# Editing a nanobody against an SGNH hydrolase-type esterase

The target is an SGNH hydrolase-type esterase domain-containing protein from Bacillota, and the chain used here may be a single domain of it.

Target sequence: MKKHIVCFGDSNTHGYCARTGGRFGEEQRWTCLLQNKLGEEYLIIEEGLSGRTTCFSDPIHEGLNGLEYIYPCLMSHEPVDLLVIMLGTNDTKERFGSSAACIALGLKRLVQKAMATVDCWRGGRANILIVTPQNIHPNYARTEIAETMGAGCAQKSEKLAEEFRKIAELMGCHYLDGNKVITAEPNDIDYMHLTEQGHWQLAEALAEDIREILS

The site lies toward the target's C-terminal end. It takes in a strand running from H174 to D177, the loop just before it, helical stretches around R165, K180 and D209, and the last residue of the chain.

The binder is a nanobody, a single antibody domain with three variable loops called CDR1, CDR2 and CDR3. Residues are numbered sequentially along each chain, without an antibody numbering scheme.

Starting nanobody: EVQLLESGGGEVQPGGSLRLSCAASGFTFSRNLLSWYRQAPGKQREWVSTIRLSGSTYYAESVKGRFTISRDNAKNTLYLQMSSLRAEDTAVYYCATQLSLSIDPTKPENKDYWGQGTLVTVKP

Predicted structure:
């Protein structure tokens, strides 16, 4: 039976390509690359939704609150061997008015709900890998995406790694700081979405971690 | 609160042996990659050994064959068995943890927590 890995995230998990406005193909986005690297013993389940937050309901864009979706997501994909969460980028939007510490509390709430979804976990043990997304580059503020993101997102994003590491430690989760494994800069169109190289680097690091976590 | 407490250091003659221990608390020990580092007077902190979740072990070339790293997840304790000690092994030895598994464990800047250190002195 394959090991089921649910990848729960936002546009950078969905594979949004800023250069084209479309979606990176199956040979380009990290979830599909991860599937190829891990092989037939694993099933990568894509749950990336552009705009998804940890716990914030967006009055402009319906359905993006991760906390509201995590239960049906996990139960629909049972049995789950690992939940990979890469969120926080959209939580930095000015309209949500949250500090990096508050975003981390939102992540904690999401993790608590995922752990409490006891029937989805293979063997009855929650197994979660928290991934801090690549920081938003300050130049995002000079691009068209700034109109929807608002001010202050880059500065908030820079604080997420330490905050999320503390949540992972507190909750007994595995952790990866995406900034330490993705050396490619964010794209030069909006400065917040992964490049093709960034997707490849993330997939390589995750494959290594997941093999060890699930071995 | 995360705590890492090294013990087992001391003075030893060349060719002697010591066993270092690092008692850990305040984090999920079994989910962390664990390493030993050392720092000789006037030198930079250098990587000595790493043990992964799988039990796979890695050693700096200067200690390979003489040092053995191990972990006991039930006791939350990391060990370093040192044998055939040499004067150049004289240093303060630190245990360190790293939650992220794929990040290079030989780089001190990738460590999340550090112990206070235990001194090992190998007499000339």
């Amino acid at each position: 039976m394959k090991k089921h890995i649910v990848c729960f995230g936002d546009s950078n998990t969905h594979g949004y390509c800023a250069r084209t406005g479309g979606r990176f193909g199956e040979e380009q986005r990290w979830t599909c690359l991860l599937q190829n690297k891990l092989g037939e013993e694993y099933l990568i389940i894509e749950e990336g939704l552009s705009g998804r937050t940890t716990c914030f309901s967006d009055p402009i864009h319906e359905g993006l609150n991760g906390l509201e979706y995590i239960y049906p997501c996990l139960m629909s994909h049972e049995p789950v061997d690992l939940l990979v969460i890469m969120l926080g980028t959209n939580d930095t939007k000015e309209r949500f008015g949250s500090s990096a510490a508050c975003i981390a509390l939102g992540l904690k709430r999401l993790v608590q709900k995922a752990m409490a979804t006891v029937d989805c976990w293979r063997g009855g043990r929650a197994n979660i890998l928290i991934v801090t997304p690549q920081n938003i580059h300050p130049n995002y503020a000079r691009t068209e995406i700034a109109e929807t993101m608002g001010a202050g997102c880059a500065q908030k994003s820079e604080k997420l790694a330490e905050e999320f590491r503390k949540i992972a430690e507190l909750m007994g989760c595995h952790y990866l700081d995406g900034n330490k494994v993705i050396t490619a800069e964010p794209n030069d169109i909006d400065y917040m979405h992964l490049t093709e190289q960034g997707h490849w680097q993330l997939a390589e690091a995750l494959a290594e971690d997941i093999r060890e976590i699930l071995s | 609160e995360v705590q890492l407490l090294e013990s087992g250091g001391g003075e030893v003659q060349p060719g002697g042996s010591l066993r270092l221990s690092c008692a850990a608390s305040g984090f999920t020990f079994s989910r962390n990659l664990l390493s030993w580092y050392r720092q000789a007077p006037g030198k930079q902190r250098e990587w000595v050994s790493t043990i992964r979740l799988s039990g796979s072990t890695y050693y700096a070339e200067s200690v390979k064959g003489r040092f053995t790293i191990s972990r006991d997840n039930a006791k939350n304790t990391l060990y370093l068995q040192m044998s055939s000690l040499r004067a150049e092994d004289t240093a303060v030895y630190y245990c360190a943890t790293q939650l992220s598994l794929s990040i290079d464990p030989t780089k001190p800047e990738n460590k999340d927590y550090w112990g206070q250190g235990t001194l090992v002195t190998v007499k000339p």

All structures and effects on binding described here are computed predictions, not laboratory measurements. Each round edits the best design so far, called the reference. The first reference is the starting nanobody, which has no reliably predicted position on the target.

Round 1. The edit is Y to L at position 113, in CDR3, and its predicted effect on binding is unfavorable. An aromatic side chain with a hydroxyl gives way to a smaller, purely hydrophobic one. Neither version can be placed on the target with confidence, so there are no contacts to explain the decline. The starting design remains the reference.

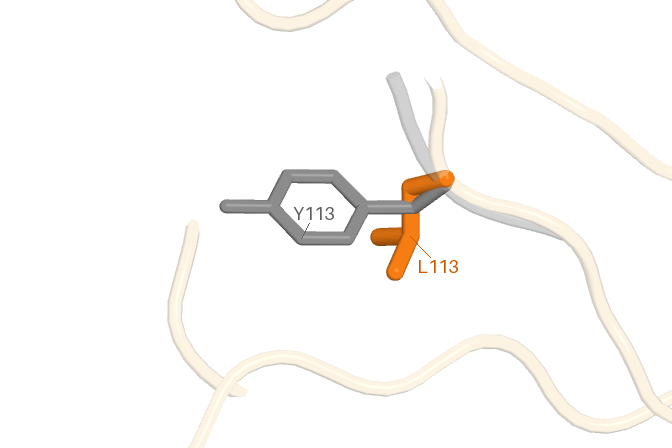
Y to L at position 113, with the old binder laid onto the new pose, the old side chain gray and the new one orange; target residues, blue in close-ups, are too distant to be drawn. The close-ups each come from a single predicted structure, whose polar contacts are dashed; some don't hold up in repeat predictions, and the text doesn't count them.

Round 2. This variant combines R to N at position 31, L to V at position 53 and D to Y at position 112, and the predicted verdict is an impaired binder. The edits remove a positive charge from CDR1, shorten a hydrophobic side chain in CDR2 and remove a negative charge from CDR3. The placement stays uncertain, and no single edit can be blamed. None is kept.

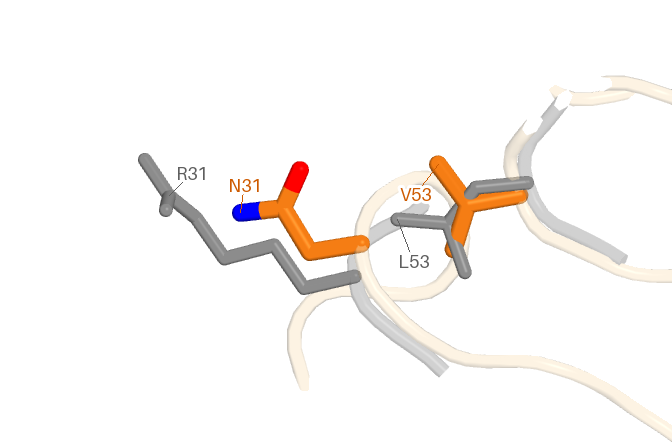
R to N at position 31 and L to V at position 53, with the old binder laid onto the new pose and no target residue near enough to draw.

Round 3. With R to N at position 31 alone, predicted affinity improves greatly. The nanobody now takes up a well-defined position, where its N31 hydrogen bonds to the backbone of the target's G172 and C173 and rests against H174. A short amide plausibly lets CDR1 settle close to this exposed backbone in a way that a long, charged arginine does not. The same edit was part of round 2, so one or both of its companions there evidently cancelled the benefit. This design becomes the reference.

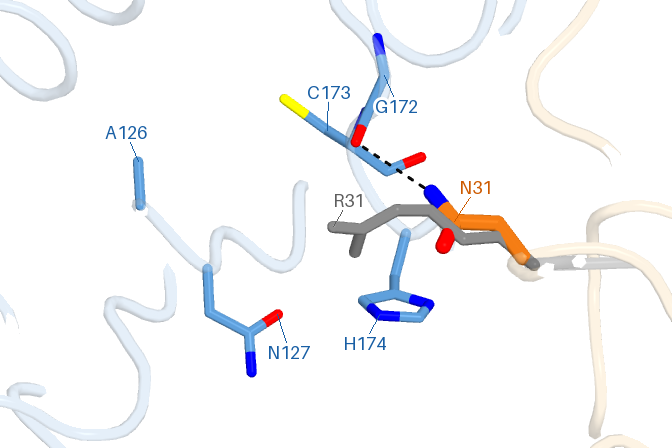
R to N at position 31, with target residues including G172, C173 and H174.

Round 4. Together, F to L at position 27, L to I at position 101 and D to Y at position 112 are predicted to be strongly unfavorable. In the reference, the binder's F27 lies against the target's E169, its L101 grazes the surface, and its D112 forms a salt bridge with the target's R165. After the edits, the nanobody no longer has a dependable placement. Losing the charge pair is a reasonable suspect, especially as round 2 also contained that edit, but no variant isolates it. The reference stands.

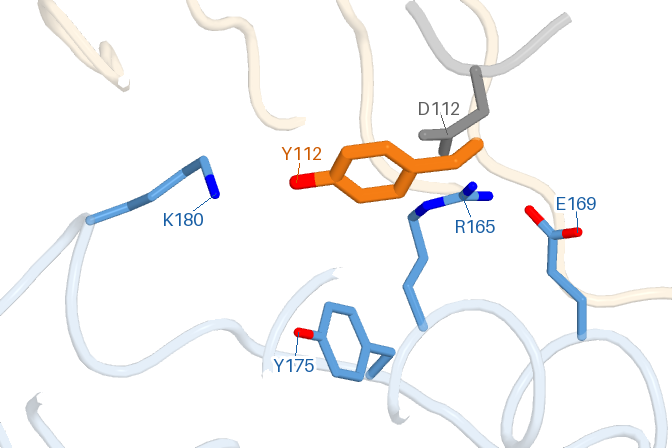
D to Y at position 112, with target residues R165, E169, Y175 and K180.

Round 5. For the variant with N to Q at position 31, the computed verdict is a badly impaired binder. Glutamine offers the same amide on a side chain one carbon longer. It still reaches the target's G172 backbone and H174 but loses the hydrogen bond to C173. New contacts from the binder's L101 to the target's E212, and from Y113 to the target's R165, do not compensate. Length seems to matter here, and N31 stays.

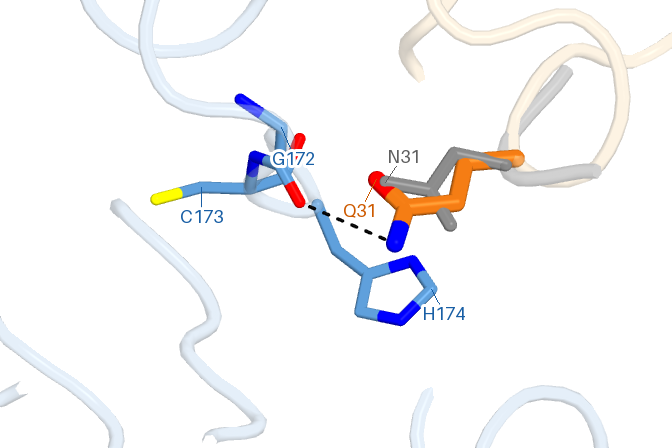
N to Q at position 31, beside target residues G172, C173 and H174.

Round 6. After L to G at position 53, in CDR2, expected affinity worsens sharply. The binder's L53 leans on the target's E212 and hydrogen bonds to it through its own backbone, whereas the glycine variant cannot be placed reliably. Glycine could make the same backbone bond in principle, which suggests that the leucine side chain supplies useful packing or keeps the loop in shape. L53 is retained.

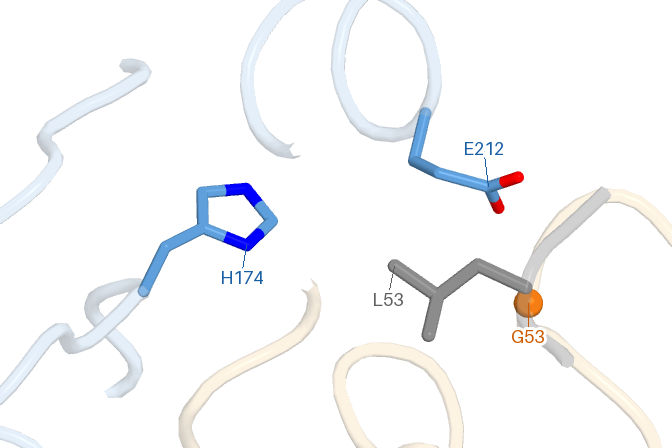
L to G at position 53, with target residues H174 and E212.

Round 7. The edit L to N at position 101, in CDR3, is modelled as highly unfavorable. The leucine only brushes the target's Y175, D209, E212 and I213, and asparagine keeps these faint contacts except for I213. The binder's L99 and S100 gain some packing, but its L53 loses the backbone hydrogen bond to the target's E212. A hydrophobic residue here may help seat the neighboring loop even while making little contact itself. The edit is dropped.

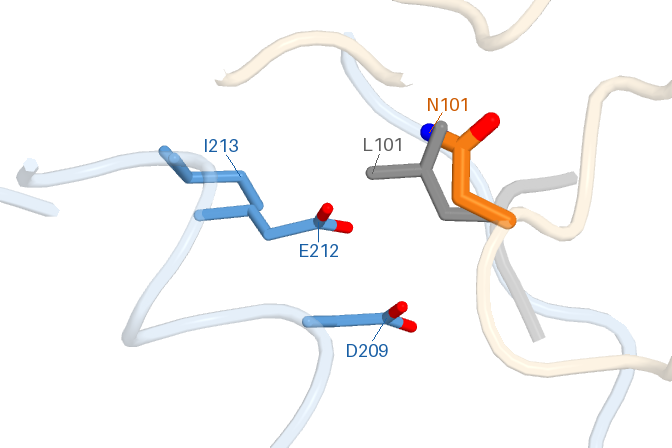
L to N at position 101, with target residues D209, E212 and I213.

Round 8. Next is S to Y at position 100, and the predicted verdict is an impaired binder. Serine skims the target's Y175 and L176, while the tyrosine presses against R165, Y175, D177 and K180. Meanwhile the binder's S102 loses its hydrogen bond to the target's D209, and its D112 comes near the target's E169, putting like charges together. These costs may outweigh both the added packing and a new hydrogen bond from the binder's Y113 to E169. The reference is unchanged.

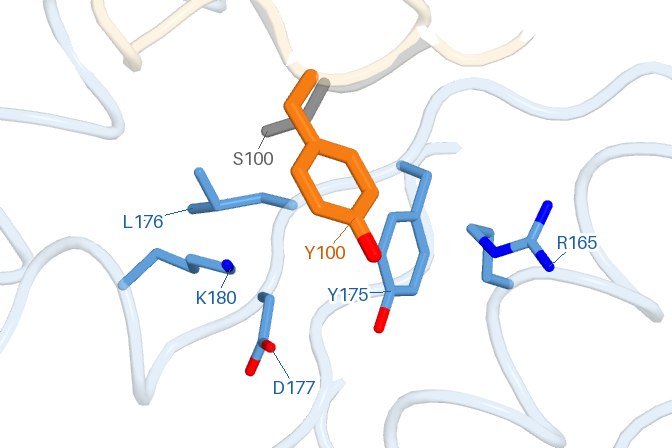
S to Y at position 100, with target residues R165, Y175, L176, D177 and K180.

Round 9. With L to F at position 101, predicted affinity worsens greatly. Phenylalanine sits more firmly on the target's D209 and E212 than leucine does, but the light contacts with Y175 and I213 disappear and the nanobody shifts on the target. The ring is probably too bulky for the original arrangement. Taken with round 7, this suggests that both size and hydrophobic character count, and L101 stays.

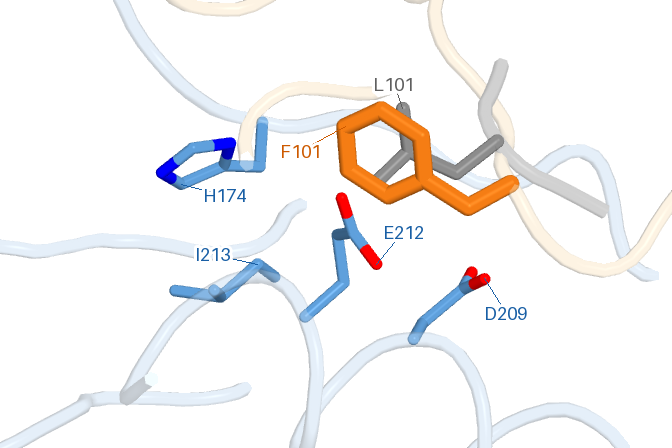
L to F at position 101, with target residues H174, D209, E212 and I213.

Round 10. The combination of N to R at position 31, S to K at position 54 and K to M at position 111 is computed to be very unfavorable. Arginine keeps contact with the target's G172 and H174 but gives up the bond to C173. Position 54 only grazes the target's E212 and S215 as either residue, and position 111 makes no lasting contact. The binder's S100 gains hydrogen bonds to the target backbone at Y175 and D177, without rescuing the design. Round 3 makes the arginine the likeliest cause, although the edits are not separated here. All are discarded.

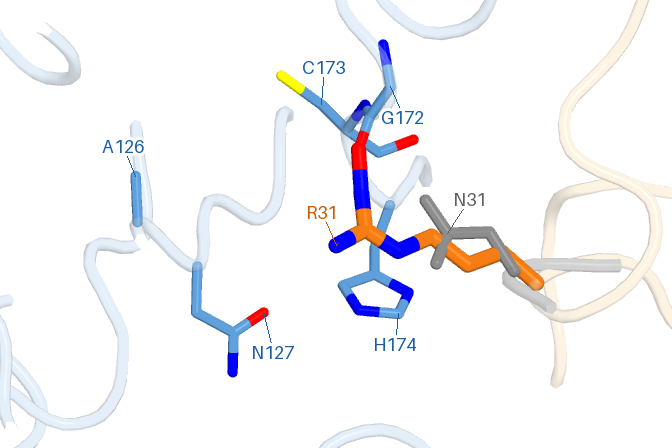
N to R at position 31, with target residues A126, N127, G172, C173 and H174.

Round 11. For N to H at position 32, in CDR1, the predicted verdict is an improved binder. Asparagine hardly reaches the target's E169, whereas histidine hydrogen bonds to it. The ring extends a little farther and carries an NH group, which likely suits the glutamate's carboxylate. The binder's Y113 also gains a hydrogen bond to E169, and its S102 settles against the target's A205. The new reference carries N31 and H32.

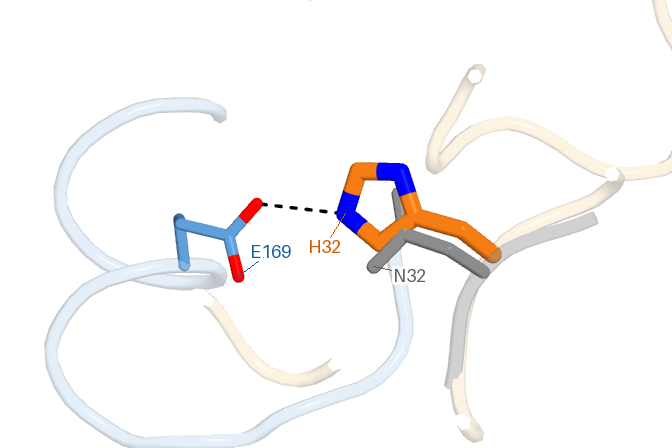
N to H at position 32, beside target residue E169.

Round 12. With S to K at position 54, S to K at position 56 and Y to E at position 58, all in CDR2, expected affinity improves. Where serine made only glancing contact with the target's E212 and S215, K54 hydrogen bonds to the backbone of S215. A long, positive side chain seems well suited to this acidic end of the chain. Positions 56 and 58 have no consistent target contact before or after, but the gain can only be assigned to the set. All three edits join the reference.

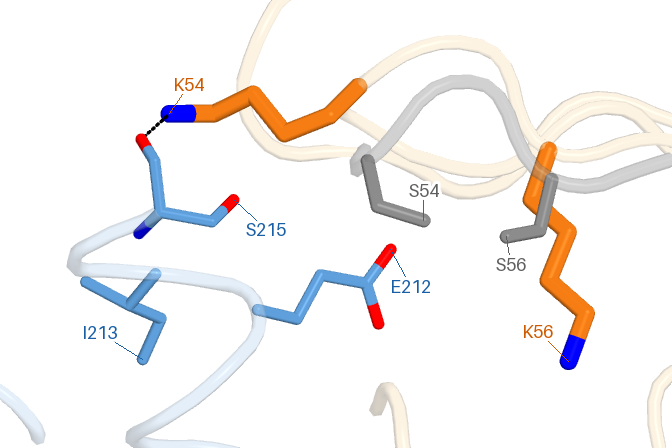
S to K at positions 54 and 56, with target residues E212, I213 and S215.

Round 13. On this reference, N to R at position 31 alone is predicted to be unfavorable. Asparagine now bonds to the target's G172 backbone and lies against H174. Arginine does the same and adds a hydrogen bond to H174, while the binder's L101 and I103 gain packing, so the contacts do not explain the loss. Since N31 is preferred even without its earlier bond to C173, its compact size may matter more than that particular bond. It stays in place.

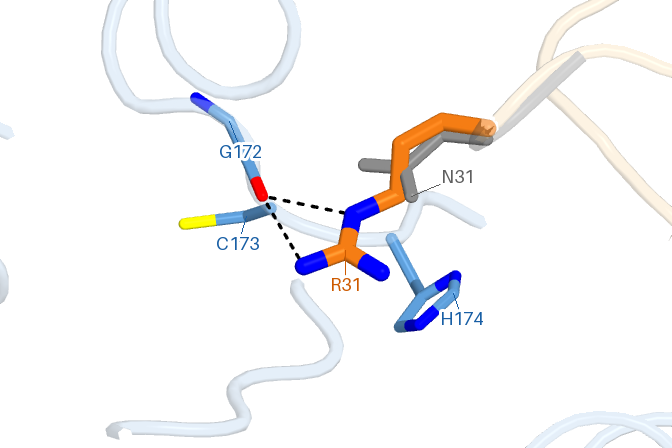
N to R at position 31, with target residues G172, C173 and H174.

Round 14. This variant carries T to R at position 28, L to P at position 99 and S to G at position 102, and the computed verdict is a severely impaired binder. Position 28 trades a backbone hydrogen bond to the target's E169 for packing against G172. Proline keeps leucine's contact with the target's Y175 and adds R165, while glycine still bonds to the target's D209, using its backbone. Contacts also appear elsewhere, including a salt bridge from the binder's D112 to the target's K180. The lost E169 bond could be responsible, as could the effect of proline and glycine on the shape of CDR3. None of the edits is kept.

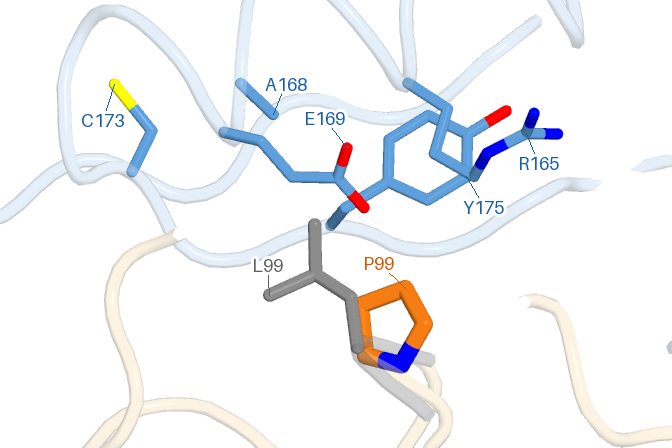
L to P at position 99, with target residues R165, A168, E169, C173 and Y175.

Round 15. After S to R at position 100, predicted affinity is roughly maintained. Serine lightly touches the target's Y175, L176 and D177. Arginine lies against Y175 but brings its positive charge close to the target's R165, and the two effects may offset each other. The reference keeps S100.

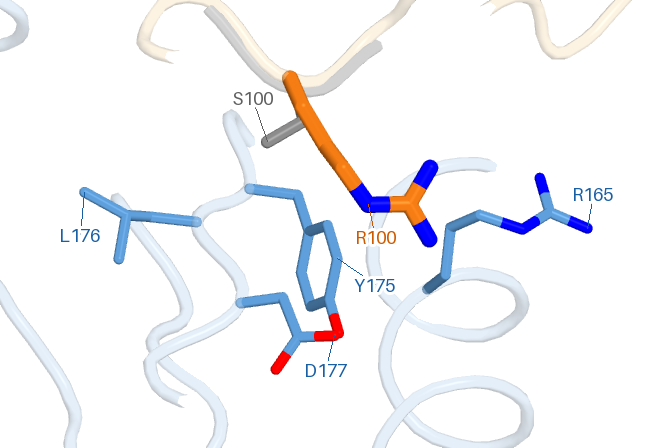
S to R at position 100, with target residues R165, Y175, L176 and D177.

The best design overall is the one from round 12. It carries R to N at position 31, N to H at position 32, S to K at positions 54 and 56, and Y to E at position 58. It is predicted to bind far better than the starting nanobody, and its interface is modelled with confidence.

Final nanobody: EVQLLESGGGEVQPGGSLRLSCAASGFTFSNHLLSWYRQAPGKQREWVSTIRLKGKTEYAESVKGRFTISRDNAKNTLYLQMSSLRAEDTAVYYCATQLSLSIDPTKPENKDYWGQGTLVTVKP

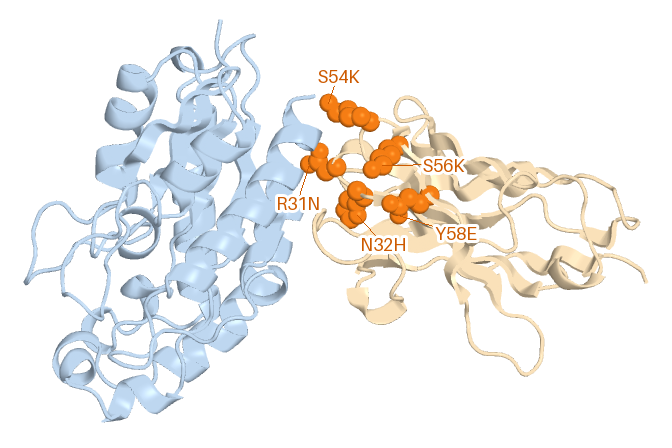
The whole final complex, with the target pale blue, the binder pale orange and the side chains that differ from the start shown as orange spheres.

So what does this target want from a binder? In CDR1, the predictions favor a short amide at position 31, against the target's G172 backbone and H174, and a histidine at position 32 that can hydrogen bond to the target's E169. That glutamate is a hub, also engaged by the binder's F27 ring, T28 backbone and Y113.

In CDR2, the favored design meets the target's E212 with a salt bridge from R52 and with packing and a backbone bond from L53. Its K54 reaches the target's S215, although the predicted benefit is seen only alongside K56 and E58. In CDR3, hydrophobic L99, L101 and I103 rest on the target's Y175, I213 and K180 respectively. The small, polar S102 bonds to the target's D209, and the acidic D112 pairs with its R165.

The predictions argue against longer side chains at position 31, glycine at 53, and asparagine or phenylalanine at 101. Extra bulk at position 100 brings no gain, and leucine at 113 sets the starting design back. Replacing D112, or putting proline and glycine into CDR3, also looks risky, though that evidence comes from combined edits. Several variants gain contacts and still fare worse, so the predictions appear to favor side chains that fit without disturbing the rest of the interface.